User: The target is a bacterial DUF433 domain-containing protein: MENQLIVRDPEILSGIPIFKGTRVPVKNLVDYLEAGDSLEDFLDDFPTMQKEKVVKFLNLSIKYYLAHDYESAA

The starting binder is a nanobody: QVQLQESGGGLVQAGGSLRLSCAASGSYFAAYNLGWYRQAPGKEREQVAGIDFDGRTTYADSVKGRFTISRDNDTVYLQMNSLKPEDTAVYYCAARQAFAKPSSKRGIYWGQGTQVTVSS

The predicted pose of the binder on its target:
């Protein structure tokens, strides 16, 4: 579930979505990847992030998209 | 995708004023430090002013007292007063992710620049 991996805390960056247990916004990962930087580049720059958490987020996001888009494409 | 677009440049006589604006899109800029840089012909790009995610400002010595940086969520401004011919340059908006490791050179995004020309 989204709230086990990603949280909004009003005391952290005015409640933008962050990875639970960190101050790292989810959108920071997306900004890196869109700029052509690698996952390893992101992890090197945000040492409080665990690779497993980022990979889990990516996997869950893709599964959600595929489940939603499969129905509209079929 | 992070995109920055400057506006407000132009030709102005010495002693005049200009206000630059930069519209930022494609991210949550609450997590970004924003700034203005400039590059004159034959010179290296230099930081003119910066404003952190929490509103703290910095200025180059050459512009203190004349320039003011401010921000409104995803827009950053540079009010330039008492302009001098040596302020002539292309001005660039920049955004940097605020919580990246300090030594990192990644997570910095640039606009295309706006020309400021100050005639004597």
């Amino acid at each position: 579930m989204e709230n086990q991996l990603i949280v909004r805390d009003p005391e952290i960056l005015s409640g933008i979505p962050i990875f639970k247990g960190t101050r790292v916004p989810v959108k920071n990962l997306v900004d890196y990847l869109e700029a052509g930087d690698s996952l390893e580049d992101f992890l090197d720059d945000f040492p409080t992030m665990q690779k497993e958490k980022v990979v889990k987020f990516l996997n869950l996001s893709i599964k959600y998209y595929l489940a939603h888009d499969y129905e509209s494409a079929a | 995708q992070v995109q920055l677009q400057e506006s407000g440049g132009g030709l102005v006589q010495a002693g005049g004023s200009l206000r630059l604006s930069c519209a930022a899109s494609g991210s949550y800029f609450a997590a970004y430090n924003l700034g203005w840089y400039r590059q004159a012909p034959g010179k290296e790009r230099e930081q003119v002013a910066g404003i952190d995610f929490d509103g703290r400002t910095t200025y180059a010595d050459s512009v203190k007292g004349r320039f003011t940086i401010s921000r409104d969520n995803d827009t950053v401004y540079l009010q330039m007063n008492s302009l001098k011919p040596e302020d002539t340059a292309v001005y660039y908006c920049a955004a940097r992710q605020a919580f990246a490791k300090p030594s990192s050179k990644r997570g910095i995004y640039w606009g295309q620049g706006t020309q400021v020309t100050v005639s004597s």

What does the site look like?

Reply: The target's helices supply K27, N28, Y32 and the acidic D31, E34, D41, D44 and D45. Its loops add the nonpolar I12, L13, I16, P17, P25 and F46, along with R8, S14, R23 and D37. Numbering runs sequentially along each chain, without an antibody scheme.

Every structure and outcome here reflects a computed view of the interface, not a laboratory measurement. The starting nanobody has no reliable predicted placement on the target.

User: How does the I108L design compare with the starting nanobody in affinity?

Reply: It is predicted to match it closely. Neither version of this CDR3 position gives a reliable pose, so there are no contacts to compare. The starting sequence remains the working design.

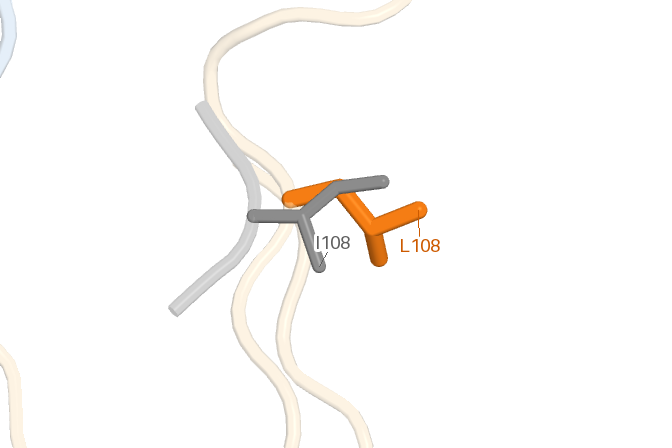
Binder substitution I108L, with the old side chain gray and the new one orange; target residues, blue in close-ups, are too distant to appear here. Each close-up shows one of several predicted models, with close polar atoms joined by dashes; the discussion ignores those that don't recur across predictions.

User: In which direction does Q97A shift affinity?

Reply: Sharply upward, by the prediction. The nanobody now takes a defined pose, with A97 in CDR3 just brushing target N28 and F46. Alanine contributes little contact itself, so the longer, polar glutamine may obstruct a close approach. Q97A enters the working design.

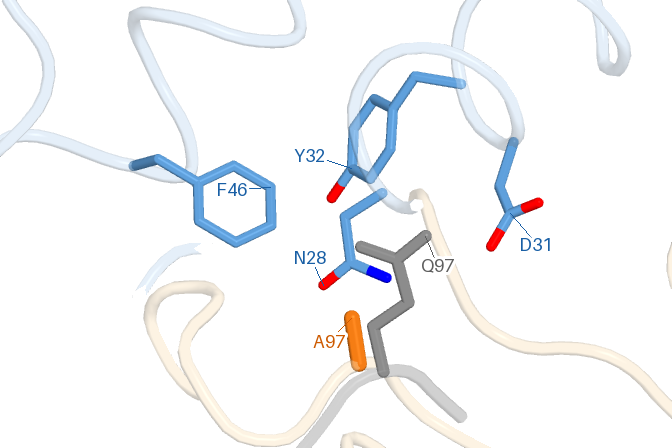
Q97A beside target N28, D31, Y32 and F46.

User: G26H would impair recognition of the target. True?

Reply: True, predicted recognition suffers badly. The backbone of G26 in CDR1 hydrogen-bonds to target K27, whereas the histidine design cannot be placed reliably. Glycine may permit a backbone shape or a tight fit that histidine cannot manage. G26 stays.

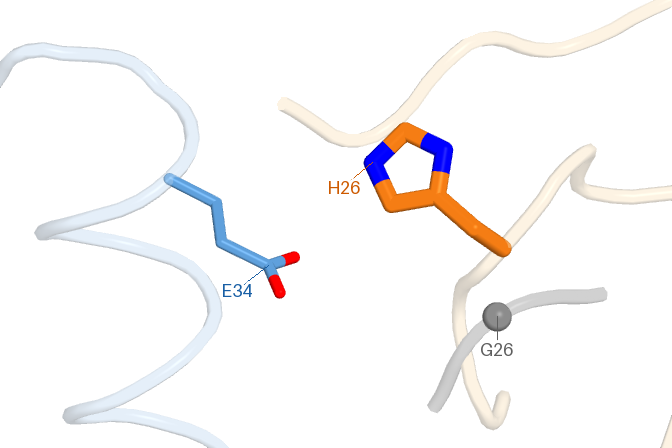
G26H shown with target E34.

User: Would R106I make a stronger or weaker binder?

Reply: A much weaker one, as modelled. R106 in CDR3 lies against target Y32, D37, D41 and D45 and forms salt bridges with target D41, D44 and D45. Isoleucine still meets target Y32, D37 and D41, but has no charge to offer the acidic cluster, which probably explains the drop. R106 is kept.

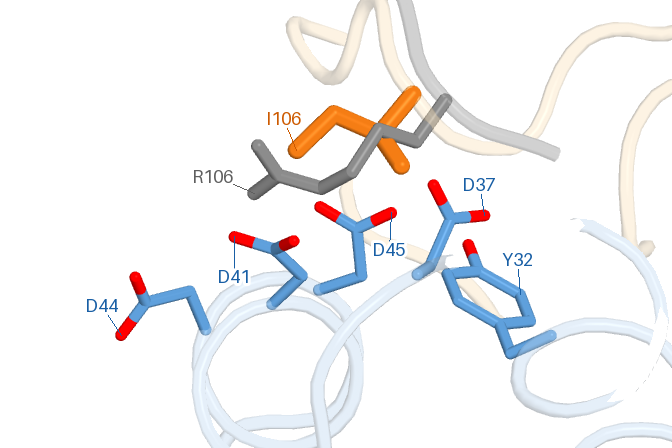
R106I with target Y32, D37, D41, D44 and D45.

User: What does S27T do to binding?

Reply: It weakens predicted binding. S27 in CDR1 hydrogen-bonds to target D31, and threonine does too, so the contacts do not explain the decline. The extra methyl group may be awkward for the loop. Serine stays.

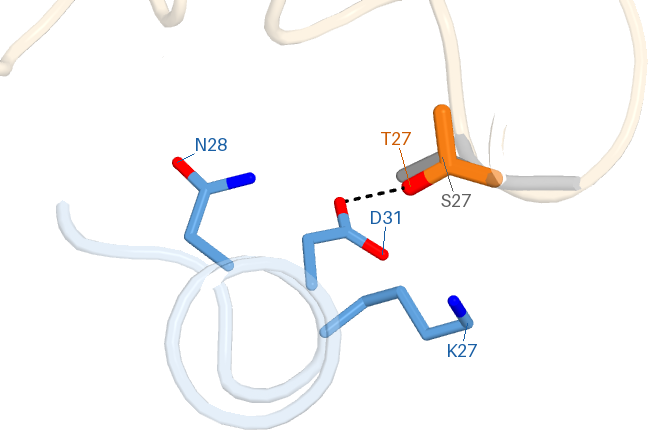
S27T near target K27, N28 and D31.

User: Can R106M be regarded as beneficial for engaging the target?

Reply: No, it is predicted to be detrimental. Methionine only grazes target Y32, D37, D41 and D45, the salt bridges vanish, and binder A31 loses its contact with target P25. A long, flexible side chain apparently cannot replace arginine's positive charge, and the working design keeps R106.

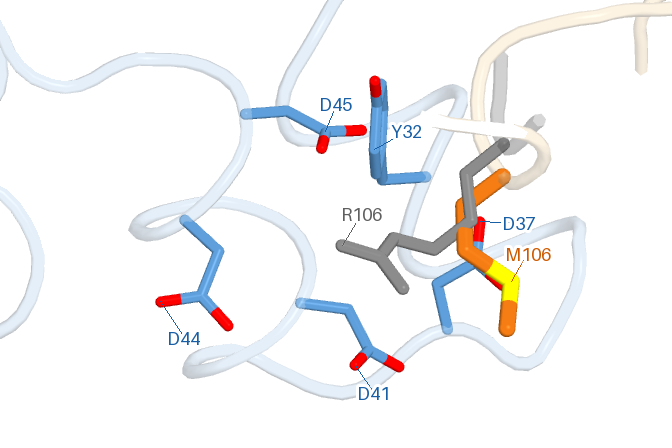
R106M alongside target Y32, D37, D41, D44 and D45.

User: How does the S27P design compare with the working design?

Reply: Its predicted affinity falls short. Proline gives up serine's hydrogen bond to target D31 and merely skims target K27. Hydrogen bonds also disappear from the backbones of binder Q1 and G26 to target E34 and K27, respectively, and from binder Y109 to the backbone of target D31.

In exchange, binder A30 meets target L13, while binder Y32 hydrogen-bonds to target K27 and rests against target D31. Proline's rigid ring seems to rearrange the interface at a net cost, so it is not adopted.

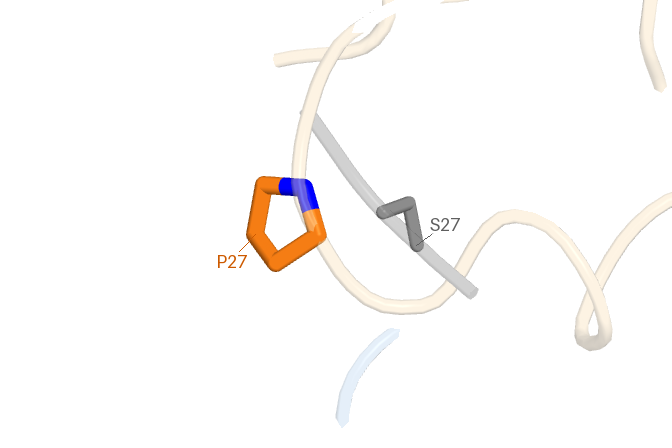
S27P, with the old binder laid onto the new pose and no target residue near enough to draw.

User: Which way does A31P move affinity?

Reply: Downward, according to the prediction. A31 in CDR1 sits against target P25, whereas proline makes only faint contact with target I16 and P25. Binder A30 gains contact with target K27, and binder Y32 with target K27 and D31. However, the hydrogen bonds from binder G26 and S27 are lost, and binder Y28 leaves target I16. Restricting the backbone may disturb the neighboring residues. A31 remains.

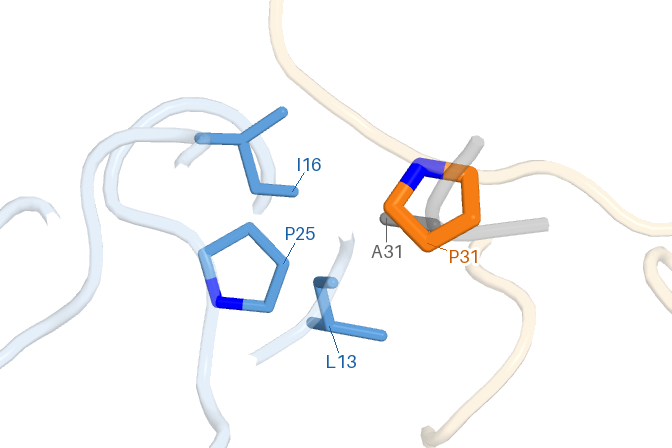
A31P with target L13, I16 and P25.

User: Is it true that S27V would impair recognition?

Reply: Yes, severe impairment is predicted. Valine cannot make serine's side-chain hydrogen bond to target D31, and no dependable pose emerges. Together with threonine and proline, this suggests that the position suits a small, unbranched, polar residue. S27 is retained.

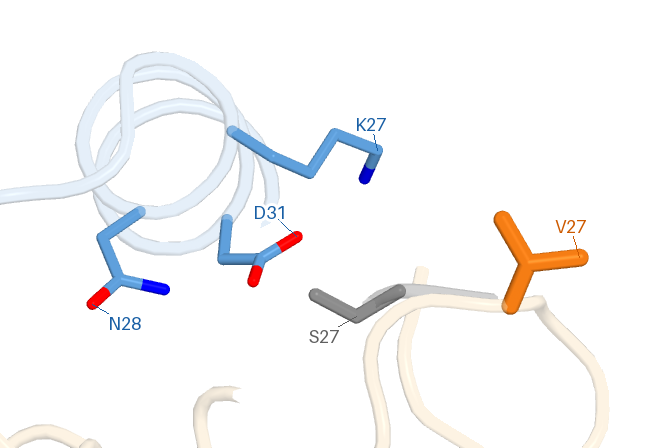
S27V laid onto the earlier design's pose, with target K27, N28 and D31.

User: With F29L, would you call the binder stronger or weaker?

Reply: Stronger, as computed. Neither residue at this CDR1 position holds a consistent contact with the target, so the effect is probably indirect, perhaps through loop shape.

Binder S27 trades its hydrogen bond to target D31 for backbone and side-chain bonds to target K27, and the backbone of binder Q1 picks up target D31. The bonds from binder G26 to target K27 and from binder Y109 to target D31 are lost. F29L joins Q97A in the working design.

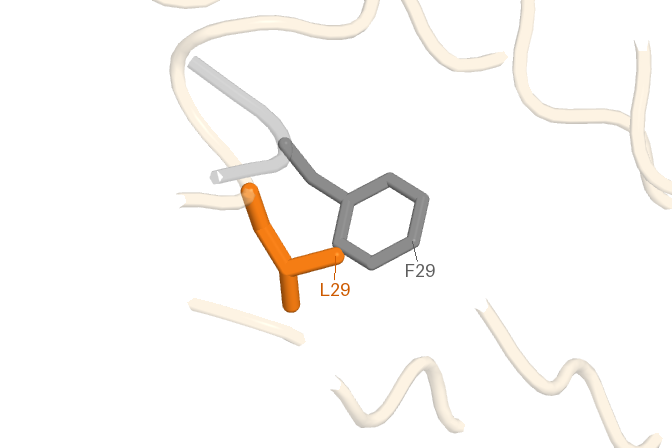
F29L, with no target residue close enough to show.

User: What does I108L do to binding in this background?

Reply: It greatly weakens modelled binding. Neither isoleucine nor leucine steadily touches the target, yet binder Q1 loses its hydrogen bond to target D31, and binder S27 loses those to target K27. Isoleucine may support the nanobody's own structure, a role that could go unnoticed in the starting design for lack of a defined pose. I108 stays.

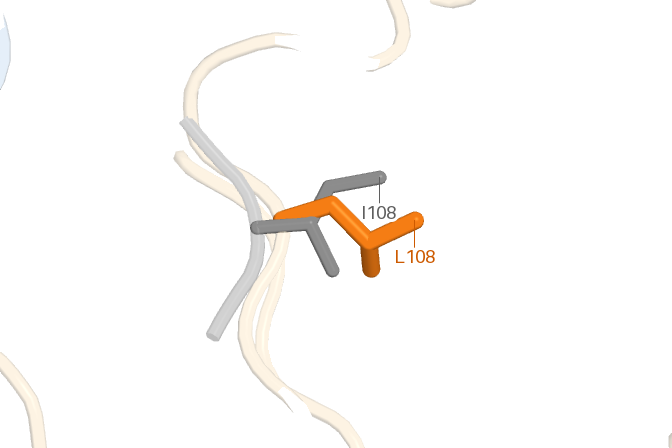
I108L, with no target residue within drawing distance.

User: Is G107D beneficial for engagement?

Reply: No, it is expected to be highly detrimental. G107 in CDR3 lightly touches target Y32, and with aspartate the placement becomes uncertain. A side chain may not fit here, and a negative charge next to binder R106 could be repelled by the target's acidic cluster. Glycine is kept.

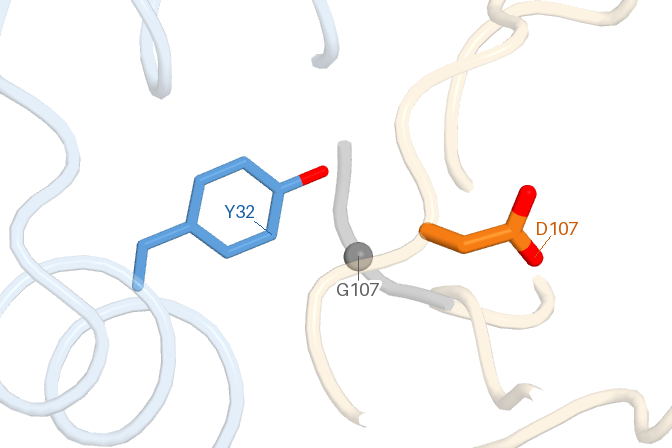
G107D next to target Y32.

User: How does the A100V design compare in affinity with the working design?

Reply: It is predicted to outperform it. A100 in CDR3 rests on target F46, and valine keeps that contact while also reaching target D45. Binder A30 loses contact with target L13, but valine's added nonpolar bulk plausibly fills enough space to outweigh that. The working design now carries Q97A, F29L and A100V.

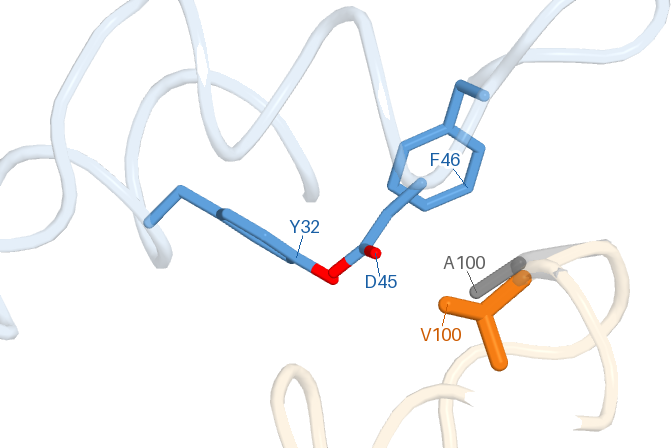
A100V with target Y32, D45 and F46.

User: With V100 in place, in which direction does I108L shift affinity?

Reply: Steeply downward, in the prediction. Again, neither residue has a lasting target contact. Binder Q1 and F53 gain contacts with target E34 and L13, respectively, but the backbones of binder Q1 and S27 lose their hydrogen bonds to target K27, and binder A30 leaves target I16. This again suggests an indirect structural role for I108, which is retained.

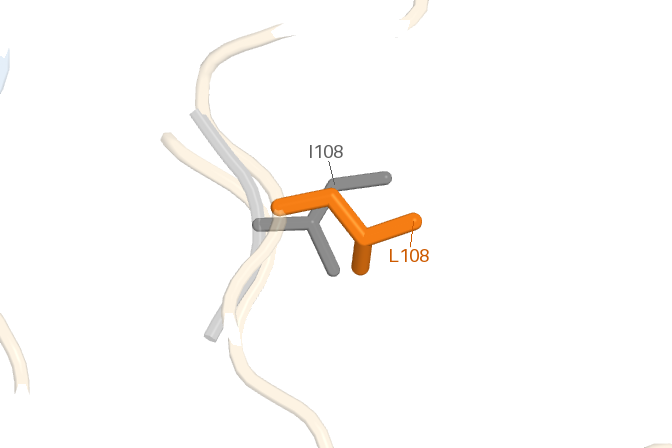
I108L, with the target too far away to be drawn.

User: Y28R would impair recognition. True?

Reply: True, and the computed loss is large. Y28 in CDR1 nestles against target I16, P17 and K27, while the arginine design has no trustworthy pose. An aromatic ring probably suits this largely nonpolar surface, and a positive charge may be unwelcome near target K27 and R8. Y28 stays.

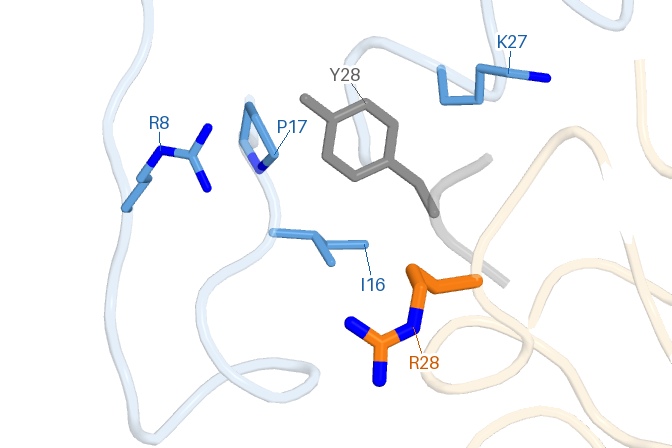
Y28R among target R8, I16, P17 and K27.

User: Would S103T give a stronger or weaker binder?

Reply: Neither; predicted binding is comparable. Serine and threonine both lack a persistent target contact at this CDR3 position, which seems to have room for the extra methyl group. With no clear gain, the working design keeps S103.

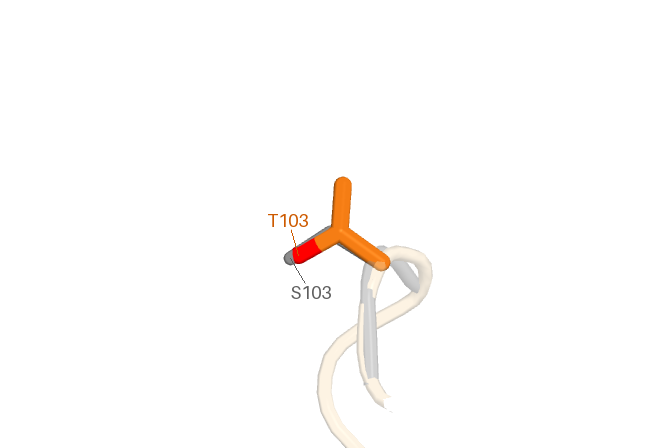
S103T, with no target residue near enough to appear.

User: What does F53T do to binding?

Reply: It weakens predicted binding greatly. F53 in CDR2 lies against target S14, whereas threonine contacts target L13 instead. Farther away, binder Q1 and S27 lose their hydrogen bonds to target K27. The large ring may help set the nanobody's angle of approach in a way that a small polar residue cannot. F53 remains.

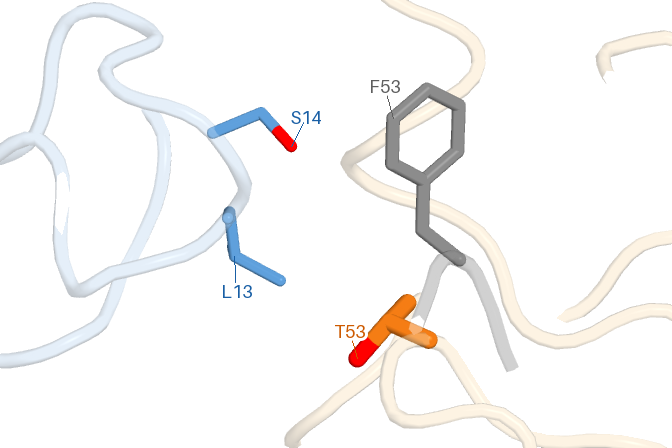
F53T beside target L13 and S14.

User: Can Y28I be considered beneficial for engagement?

Reply: No, it is modelled as strongly detrimental. Isoleucine keeps tyrosine's contact with target K27 but misses target I16 and P17. Binder F53 gains contact with target L13, while the hydrogen bonds from binder Q1 and S27 to target K27 disappear. Taken with Y28R, this suggests that neither hydrophobicity nor length alone replaces tyrosine's broad ring. Y28 is kept.

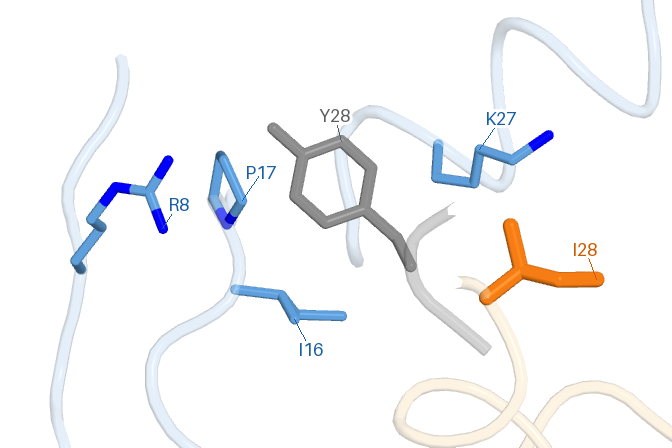
Y28I with target R8, I16, P17 and K27.

User: Which design is best overall?

Reply: The one combining F29L, Q97A and A100V. It is predicted to bind far better than the start, although confidence in its modelled interface is only moderate.

Its sequence is: QVQLQESGGGLVQAGGSLRLSCAASGSYLAAYNLGWYRQAPGKEREQVAGIDFDGRTTYADSVKGRFTISRDNDTVYLQMNSLKPEDTAVYYCAARAAFVKPSSKRGIYWGQGTQVTVSS

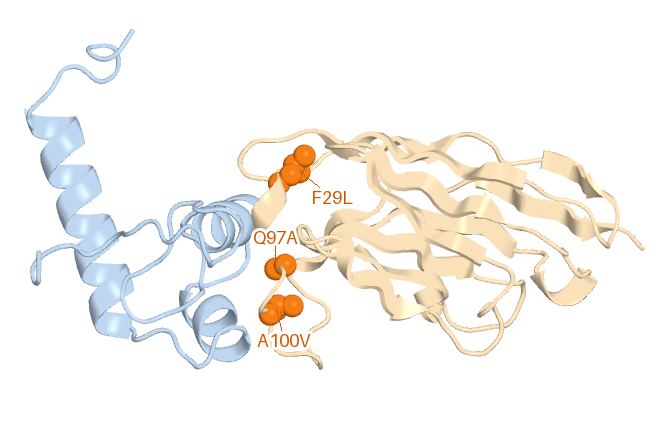
The whole final complex, with the target pale blue, the binder pale orange and the side chains changed by F29L, Q97A and A100V as orange spheres.

User: What does this target want from a binder?

Reply: The predictions favor positive charge against the acidic patch. Binder R106 forms salt bridges with target D41, D44 and D45. Binder K101 also pairs with target D44, and binder K101 and S104 hydrogen-bond to target D45, though neither position is varied here. Nearby, the favored binder residues are a small alanine at 97 and a valine at 100, the latter against target D45 and F46.

On the target's loops, the predictions favor aromatic rings: binder Y28 against target I16 and P17, and binder F53 against target S14. Binder A30, A31, A98 and F99 add further packing. Around target K27, N28 and D31, hydrogen bonds come from binder Q1, S27 and Y32, with serine preferred at 27. Binder L29 and I108 are favored despite having no steady contact of their own.

The predictions argue against neutral replacements for binder R106, proline at 27 or 31, branched residues at 27, and removal of the rings at 28 and 53. They also disfavor histidine in place of G26, aspartate in place of G107, and even the seemingly mild leucine in place of I108.